Student: The target is ferredoxin-1 from Aneurinibacillus: MDTYNMYVRGQEKEIKASAKRTLLDAAAAARLPLLVGCKGGGCGVCKVRIIDGMIEHGFYSKSVLTDEERSAGYVLACQARPLSDVTIDL

The starting binder is an antibody Fv: VH: EVQLVQSGAEVKKPGESLKISCRGSGYTFTDYIIGWVRQMPGKGLEWMGIINPKNSNKRYSPSFQGQVTISADKSINTAYLQWSSLKASDTAMYYCARGDIVGGVVLYQFDYWGQGTLVTVSS VL: DIQMTQSPSSLSASVGDRVTITCRASQSIDDNLNWYQQKPGKTPKLLIYAASNLQSGVPSRFSGSGSGTDFTLTISSLQPEDFATYYCQQKDPIGLVSFGQGTKVEIK

Where does it sit?

Tutor: On the target stretch from Asp52 to His57, plus nearby Arg70, Leu83 and Ser84. Numbering is sequential along each chain; binder residues carry VH or VL, and the rest are the target's. Every structure and binding effect we discuss is computed, not measured.

Student: VH Asn57, in CDR-H2, touches Met54 and hydrogen-bonds to Ser84. Is changing it to Ser deleterious to binding?

Tutor: No, it is predicted to be neutral, so the start remains our baseline. Serine keeps Met54 but loses Ser84, suggesting that this hydrogen bond is dispensable.

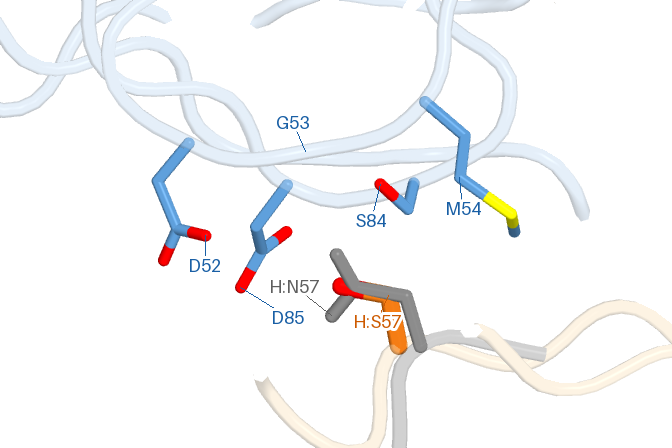
VH Asn57 to Ser near Met54 and Ser84, with the old side chain gray, the new one orange and target residues blue. Here and below, any dashes link polar atoms that lie close in one sampled model; a bond that most other predictions lack is treated as absent in the text.

Student: VH Gly103, in CDR-H3, grazes target Ile50, Arg70, Ser71 and Gly73, while VL Ile94, in CDR-L3, rests against Ala19. Does VH Gly103 to Asp with VL Ile94 to Val retain, exceed or fall short of baseline binding?

Tutor: It falls far short in the prediction, with no reliable placement on the target. Aspartate may crowd the loop, but either change could be responsible.

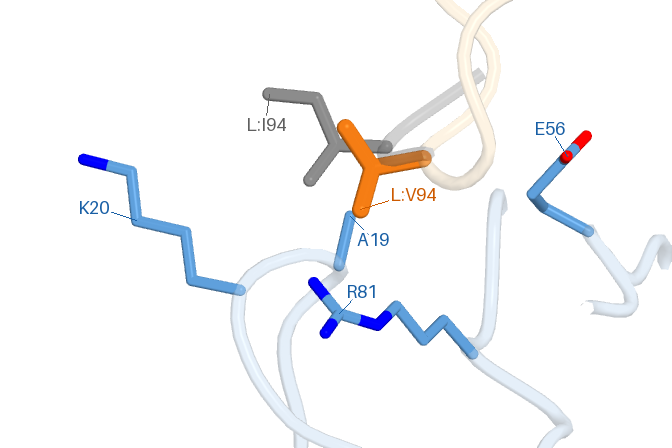
VL Ile94 to Val, overlaid on the baseline pose near Ala19 and Lys20.

Student: VH Ile50 contacts Met54, and VL Pro93 brushes Glu56 and Arg81. Will the target be bound less tightly after VH Ile50 to Leu and VL Pro93 to Thr?

Tutor: No, about equally tightly as modelled, and the baseline stays. Both positions keep their contacts, with small shifts elsewhere. Leucine probably offers Met54 a similar hydrophobic surface.

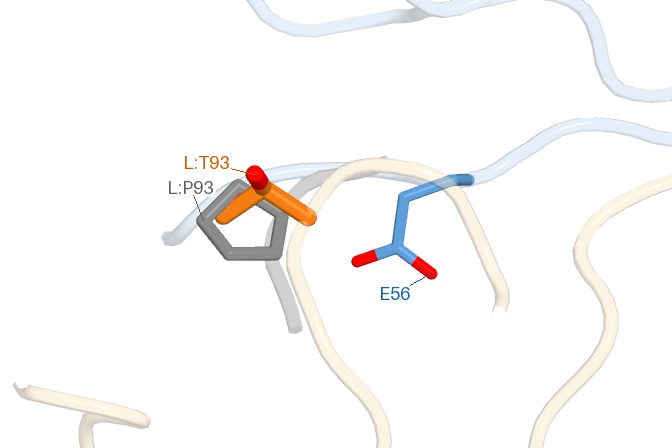
VL Pro93 to Thr beside Glu56.

Student: VH Tyr108 only skims Glu56 and Leu83. With VH Tyr108 to Glu, plus VH Gly103 to Asp near Arg70, does the candidate hold on as well as before?

Tutor: No, it is expected to hold far less well, and no trustworthy pose emerges. Two added carboxylates may be unwelcome at a site containing Asp52 and Glu56.

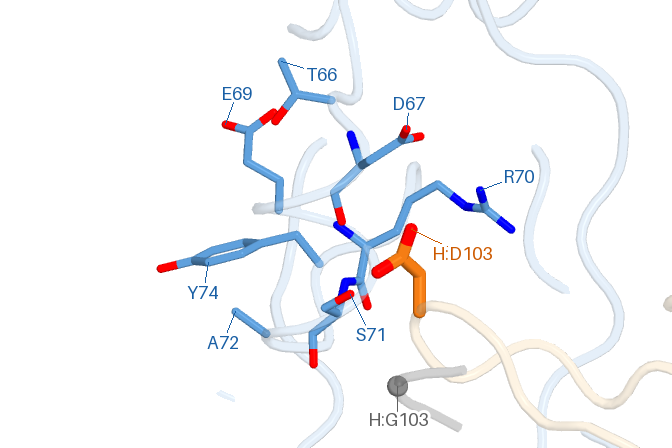
VH Gly103 to Asp, overlaid on the baseline pose near Glu69, Arg70 and Ser71.

Student: VH Leu107, like VH Gly103, lightly touches Arg70. Is changing both to Arg deleterious?

Tutor: Yes, severely so in the prediction. There is no dependable pose to inspect, though bulk and positive charge near Arg70 are plausible causes.

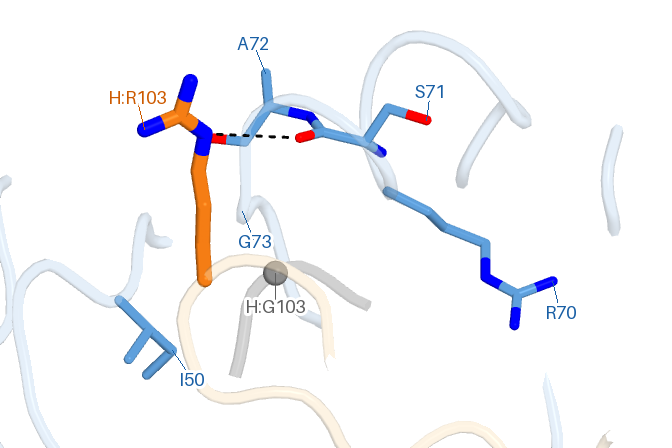
VH Gly103 to Arg near target Ile50, Arg70 and Ser71.

Student: VH Gly104 shares a backbone hydrogen bond with Ile55. Does VH Gly104 to Arg, with VH Leu107 to Gln near Arg70, match, beat or trail the baseline?

Tutor: It roughly matches it in computed binding and is not kept. Arginine preserves the backbone bond, lies against target Ile50, bonds to the Ile51 backbone and forms a salt bridge with Asp52. Glutamine stays peripheral, and VH Asn57 loses its Ser84 bond. The cost of desolvating and ordering arginine may cancel its gains.

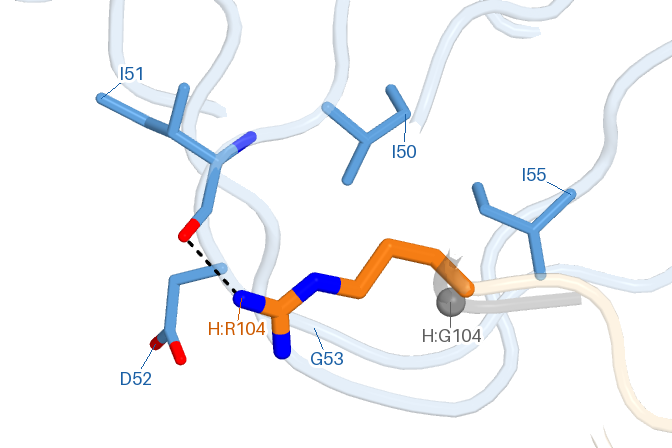
VH Gly104 to Arg among target Ile50, Ile51, Asp52 and Ile55.

Student: VH Arg59 hydrogen-bonds to Tyr4 and leans on Leu83. Is binding looser after VH Arg59 to Asp, with VH Asn57 to Gln beside Met54 and Ser84?

Tutor: Yes, it is predicted to be far looser, with no convincing pose. Replacing a long cation with a short anion is my suspect, but the glutamine may contribute.

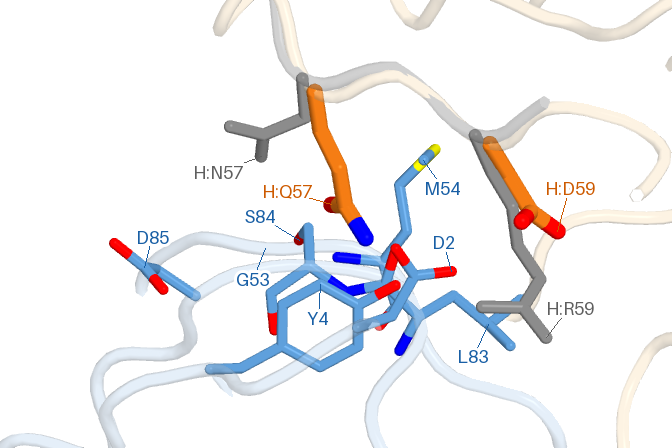
VH Asn57 to Gln and VH Arg59 to Asp, overlaid on the baseline pose near Asp2, Tyr4, Met54 and Ser84.

Student: VH Asn52 touches Met54, and VL Lys91 forms a salt bridge with Glu56. With VH Asn52 to Gln and VL Lys91 to Arg, does the binder hold on as well?

Tutor: Yes, and even better by prediction, so this becomes the baseline. Both keep their partners. VL Ile94 gains Lys20, VH Val105 gains Arg70, and VH Val102 trades packing against Arg70 for a backbone hydrogen bond, while VH Asn57 loses its Serine 84 bond. The longer side chains may settle the interface differently, but neither earns the credit alone.

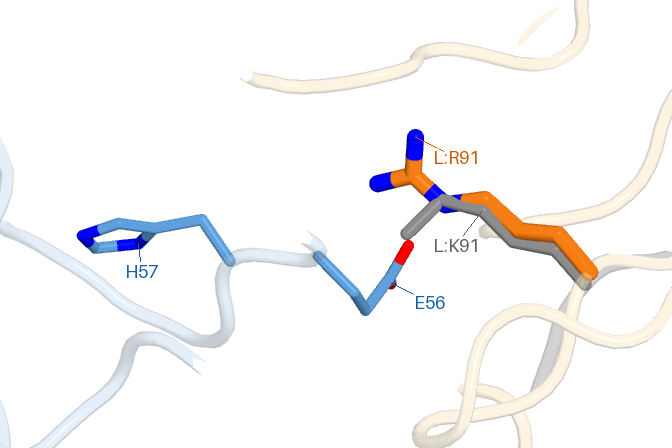
VL Lys91 to Arg beside Glu56 and His57.

Student: At those same Met54 and Glu56 contacts, is VH Gln52 to Asp with VL Arg91 to Lys deleterious?

Tutor: No, it is computed to be neutral, and the baseline stands. Both contacts persist, though VL Ile94 loses Lys20. Either cation seems able to serve Glu56, at least in these pairings.

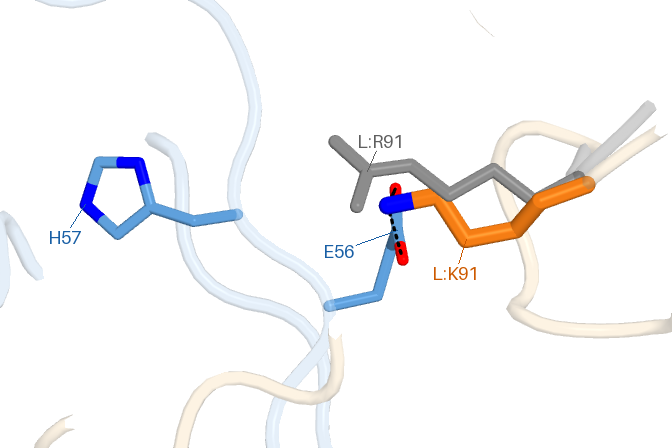
VL Arg91 to Lys beside Glu56 and His57.

Student: VH Asn57 now rests on Ser84, and VH Val102 has its backbone bond to Arg70. Does VH Asn57 to Val with VH Val102 to Ile retain, exceed or fall short of baseline binding?

Tutor: It falls far short as modelled, without a credible pose. Lost polarity at the first position or added bulk at the second could explain it.

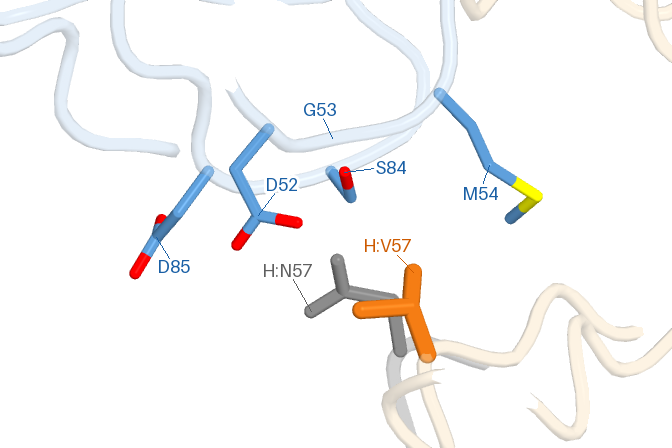
VH Asn57 to Val near Asp52, Met54 and Ser84.

Student: Will the target be bound less tightly if VH Val102 to Ile, by Arg70, comes instead with VH Gln52 to Asn, by Met54?

Tutor: Yes, far less tightly in the prediction, again with no reliable pose. Asparagine is tolerated in the starting design, so suspicion falls on the isoleucine.

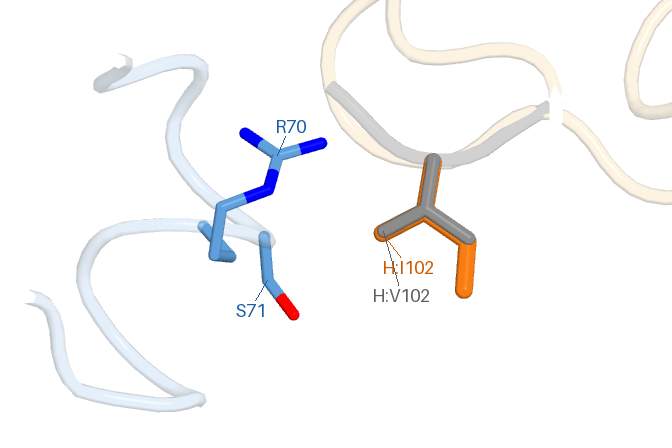
VH Val102 to Ile beside Arg70 and Ser71.

Student: VH Tyr108 sits against Leu83 in this baseline. Does a candidate with VH Tyr108 to Phe hold on as well?

Tutor: Yes, it is predicted to hold better, and it becomes the baseline. The ring still meets Leu83, so contacts do not explain the gain. Perhaps shedding the hydroxyl suits that hydrophobic neighbour.

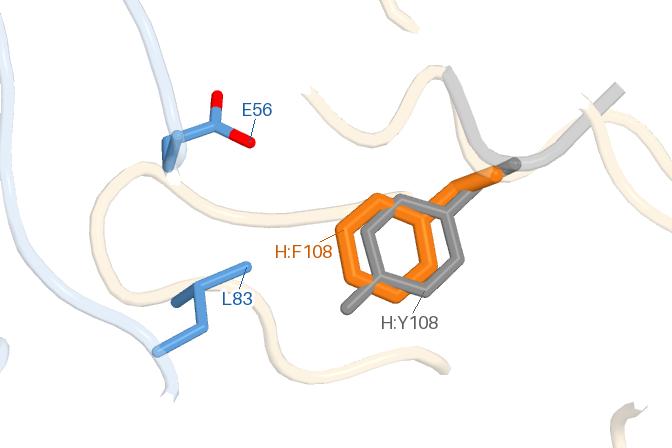
VH Tyr108 to Phe near Glu56 and Leu83.

Student: Is VH Phe108 to Trp at that Leu83 contact deleterious, together with VH Gly103 to Glu, where glycine grazes the Arg70 region?

Tutor: Yes, computed binding is worse. Glutamate makes a backbone hydrogen bond to Arg70 and touches Ser71 and Gly73. Tryptophan keeps Leu83 and bonds to Glu56, but VL Ile94 loses Ala19. Fitting the larger residues may cost more than their contacts repay.

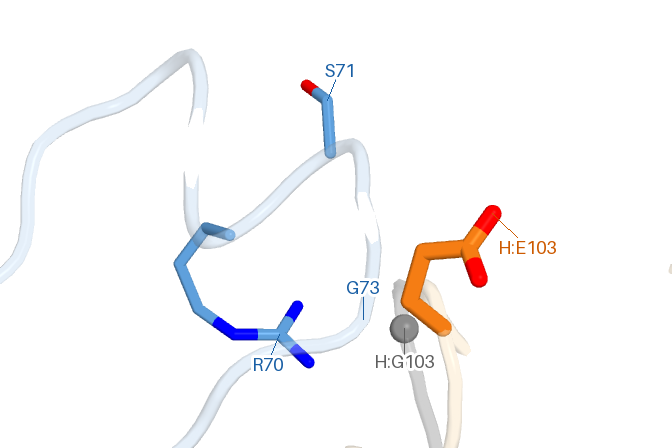
VH Gly103 to Glu near Arg70, Ser71 and Gly73.

Student: Does VH Phe108 to Arg, at Leu83, with VH Val102 to Ile, at Arg70, match, beat or trail the baseline?

Tutor: It trails far behind in predicted binding, with no dependable placement. Every candidate carrying this isoleucine fares badly, although it never appears alone, and a charge against Leu83 could also hurt.

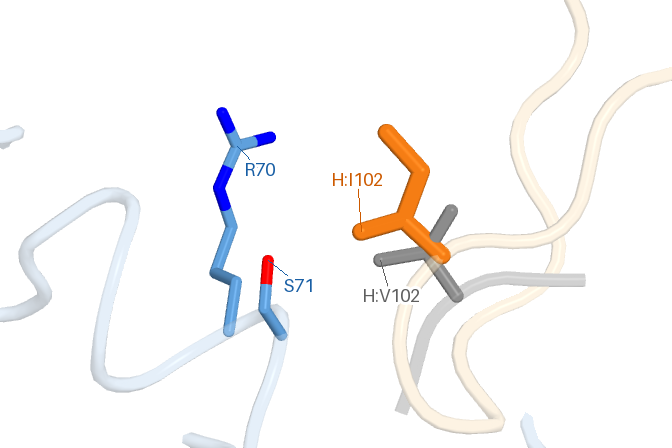
VH Val102 to Ile near Arg70 and Ser71.

Student: VH Ile50 still meets Met54, and VH Gly103 still skims Ser71 and its neighbours. Is binding looser after VH Ile50 to Pro and VH Gly103 to Ser?

Tutor: Yes, it is expected to be much looser, and the pose is uncertain. Proline may distort the start of CDR-H2, so we cannot tell whether serine alone would fit.

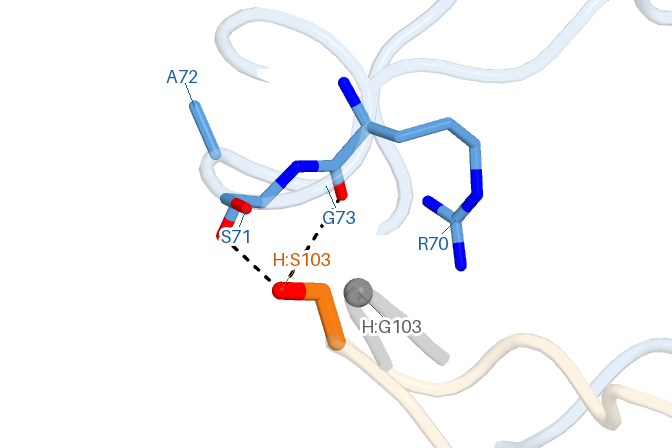
VH Gly103 to Ser near Arg70, Ser71 and Gly73.

Student: VH Asn55 touches and hydrogen-bonds to Asp52, while VH Gly104 has its backbone bond with Ile55. With VH Asn55 to Tyr and VH Gly104 to Val, does the binder hold on as well?

Tutor: Yes, and better as modelled, making this the baseline. Tyrosine lies against Asp52 and bonds to the Ile51 backbone. Valine keeps the backbone bond and nestles against target Ile50, Gly53 and Ile55. VH Gln52 gains a bond to the Gly53 backbone, while at Arg70, VH Val102 returns to packing and VH Val105 lets go. Filling a hydrophobic patch probably helps, though the two changes cannot be separated.

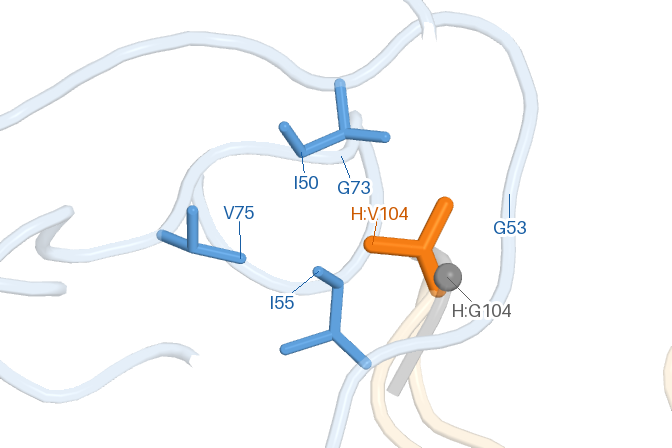
VH Gly104 to Val among target Ile50, Gly53 and Ile55.

Student: VH Val105 contacts Ile55 and His57. Is VH Val105 to Thr deleterious?

Tutor: Yes, strongly so in the prediction. Threonine keeps Ile55 but loses His57, and VH Val104 stops packing against Ile55. Swapping a methyl for a hydroxyl hardly alters shape, so this spot probably needs a nonpolar side chain.

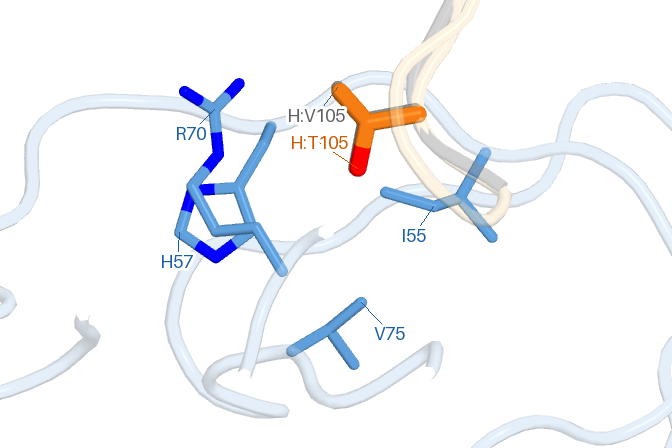
VH Val105 to Thr near Ile55, His57 and Val75.

Student: Which design is best overall?

Tutor: The one carrying VH Asn52 to Gln, VH Asn55 to Tyr, VH Gly104 to Val, VH Tyr108 to Phe and VL Lys91 to Arg. Its predicted binding is far better than the start's, with a confidently modelled interface. Its sequence is: VH: EVQLVQSGAEVKKPGESLKISCRGSGYTFTDYIIGWVRQMPGKGLEWMGIIQPKYSNKRYSPSFQGQVTISADKSINTAYLQWSSLKASDTAMYYCARGDIVGVVVLFQFDYWGQGTLVTVSS VL: DIQMTQSPSSLSASVGDRVTITCRASQSIDDNLNWYQQKPGKTPKLLIYAASNLQSGVPSRFSGSGSGTDFTLTISSLQPEDFATYYCQQRDPIGLVSFGQGTKVEIK

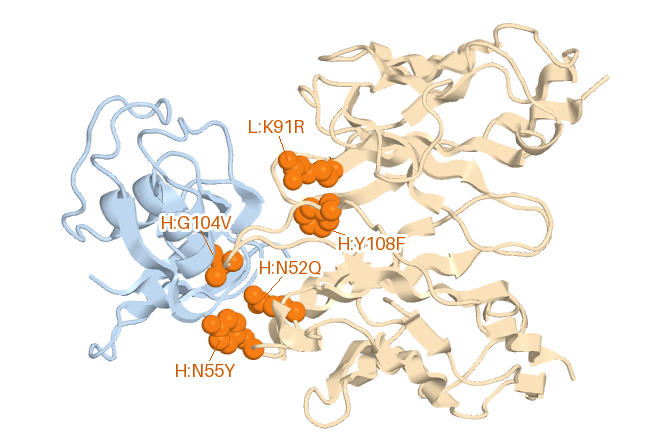
The final complex, with the target pale blue, the binder pale orange and side chains that differ from the start as orange spheres.

Student: So what does this target want from a binder?

Tutor: The predictions favor a CDR-H3 that pairs its backbone with Ile55 through VH Val104 and VH Val106, and surrounds those bonds with nonpolar side chains. VH Val104 covers target Ile50, VH Val105 meets Ile55 and His57, VH Val106 meets Met54 and Leu83, and VH Phe108 joins it on Leu83.

Around that core, they favor an aliphatic residue at VH position 50 against Met54, with VH Gln52 and VH Tyr55 bonding to the target's backbone. Cations face the acids: VH Arg59 reaches Asp2 as well as Tyr4, and Arg or Lys at VL position 91 pairs with Glu56.

The clearest thing to avoid is polarity at VH position 105. On evidence from paired changes only, the predictions also disfavor replacing VH Gly103, enlarging VH Val102, charging VH position 108 or reversing the charge of VH Arg59. Extra contacts alone do not guarantee better predicted binding.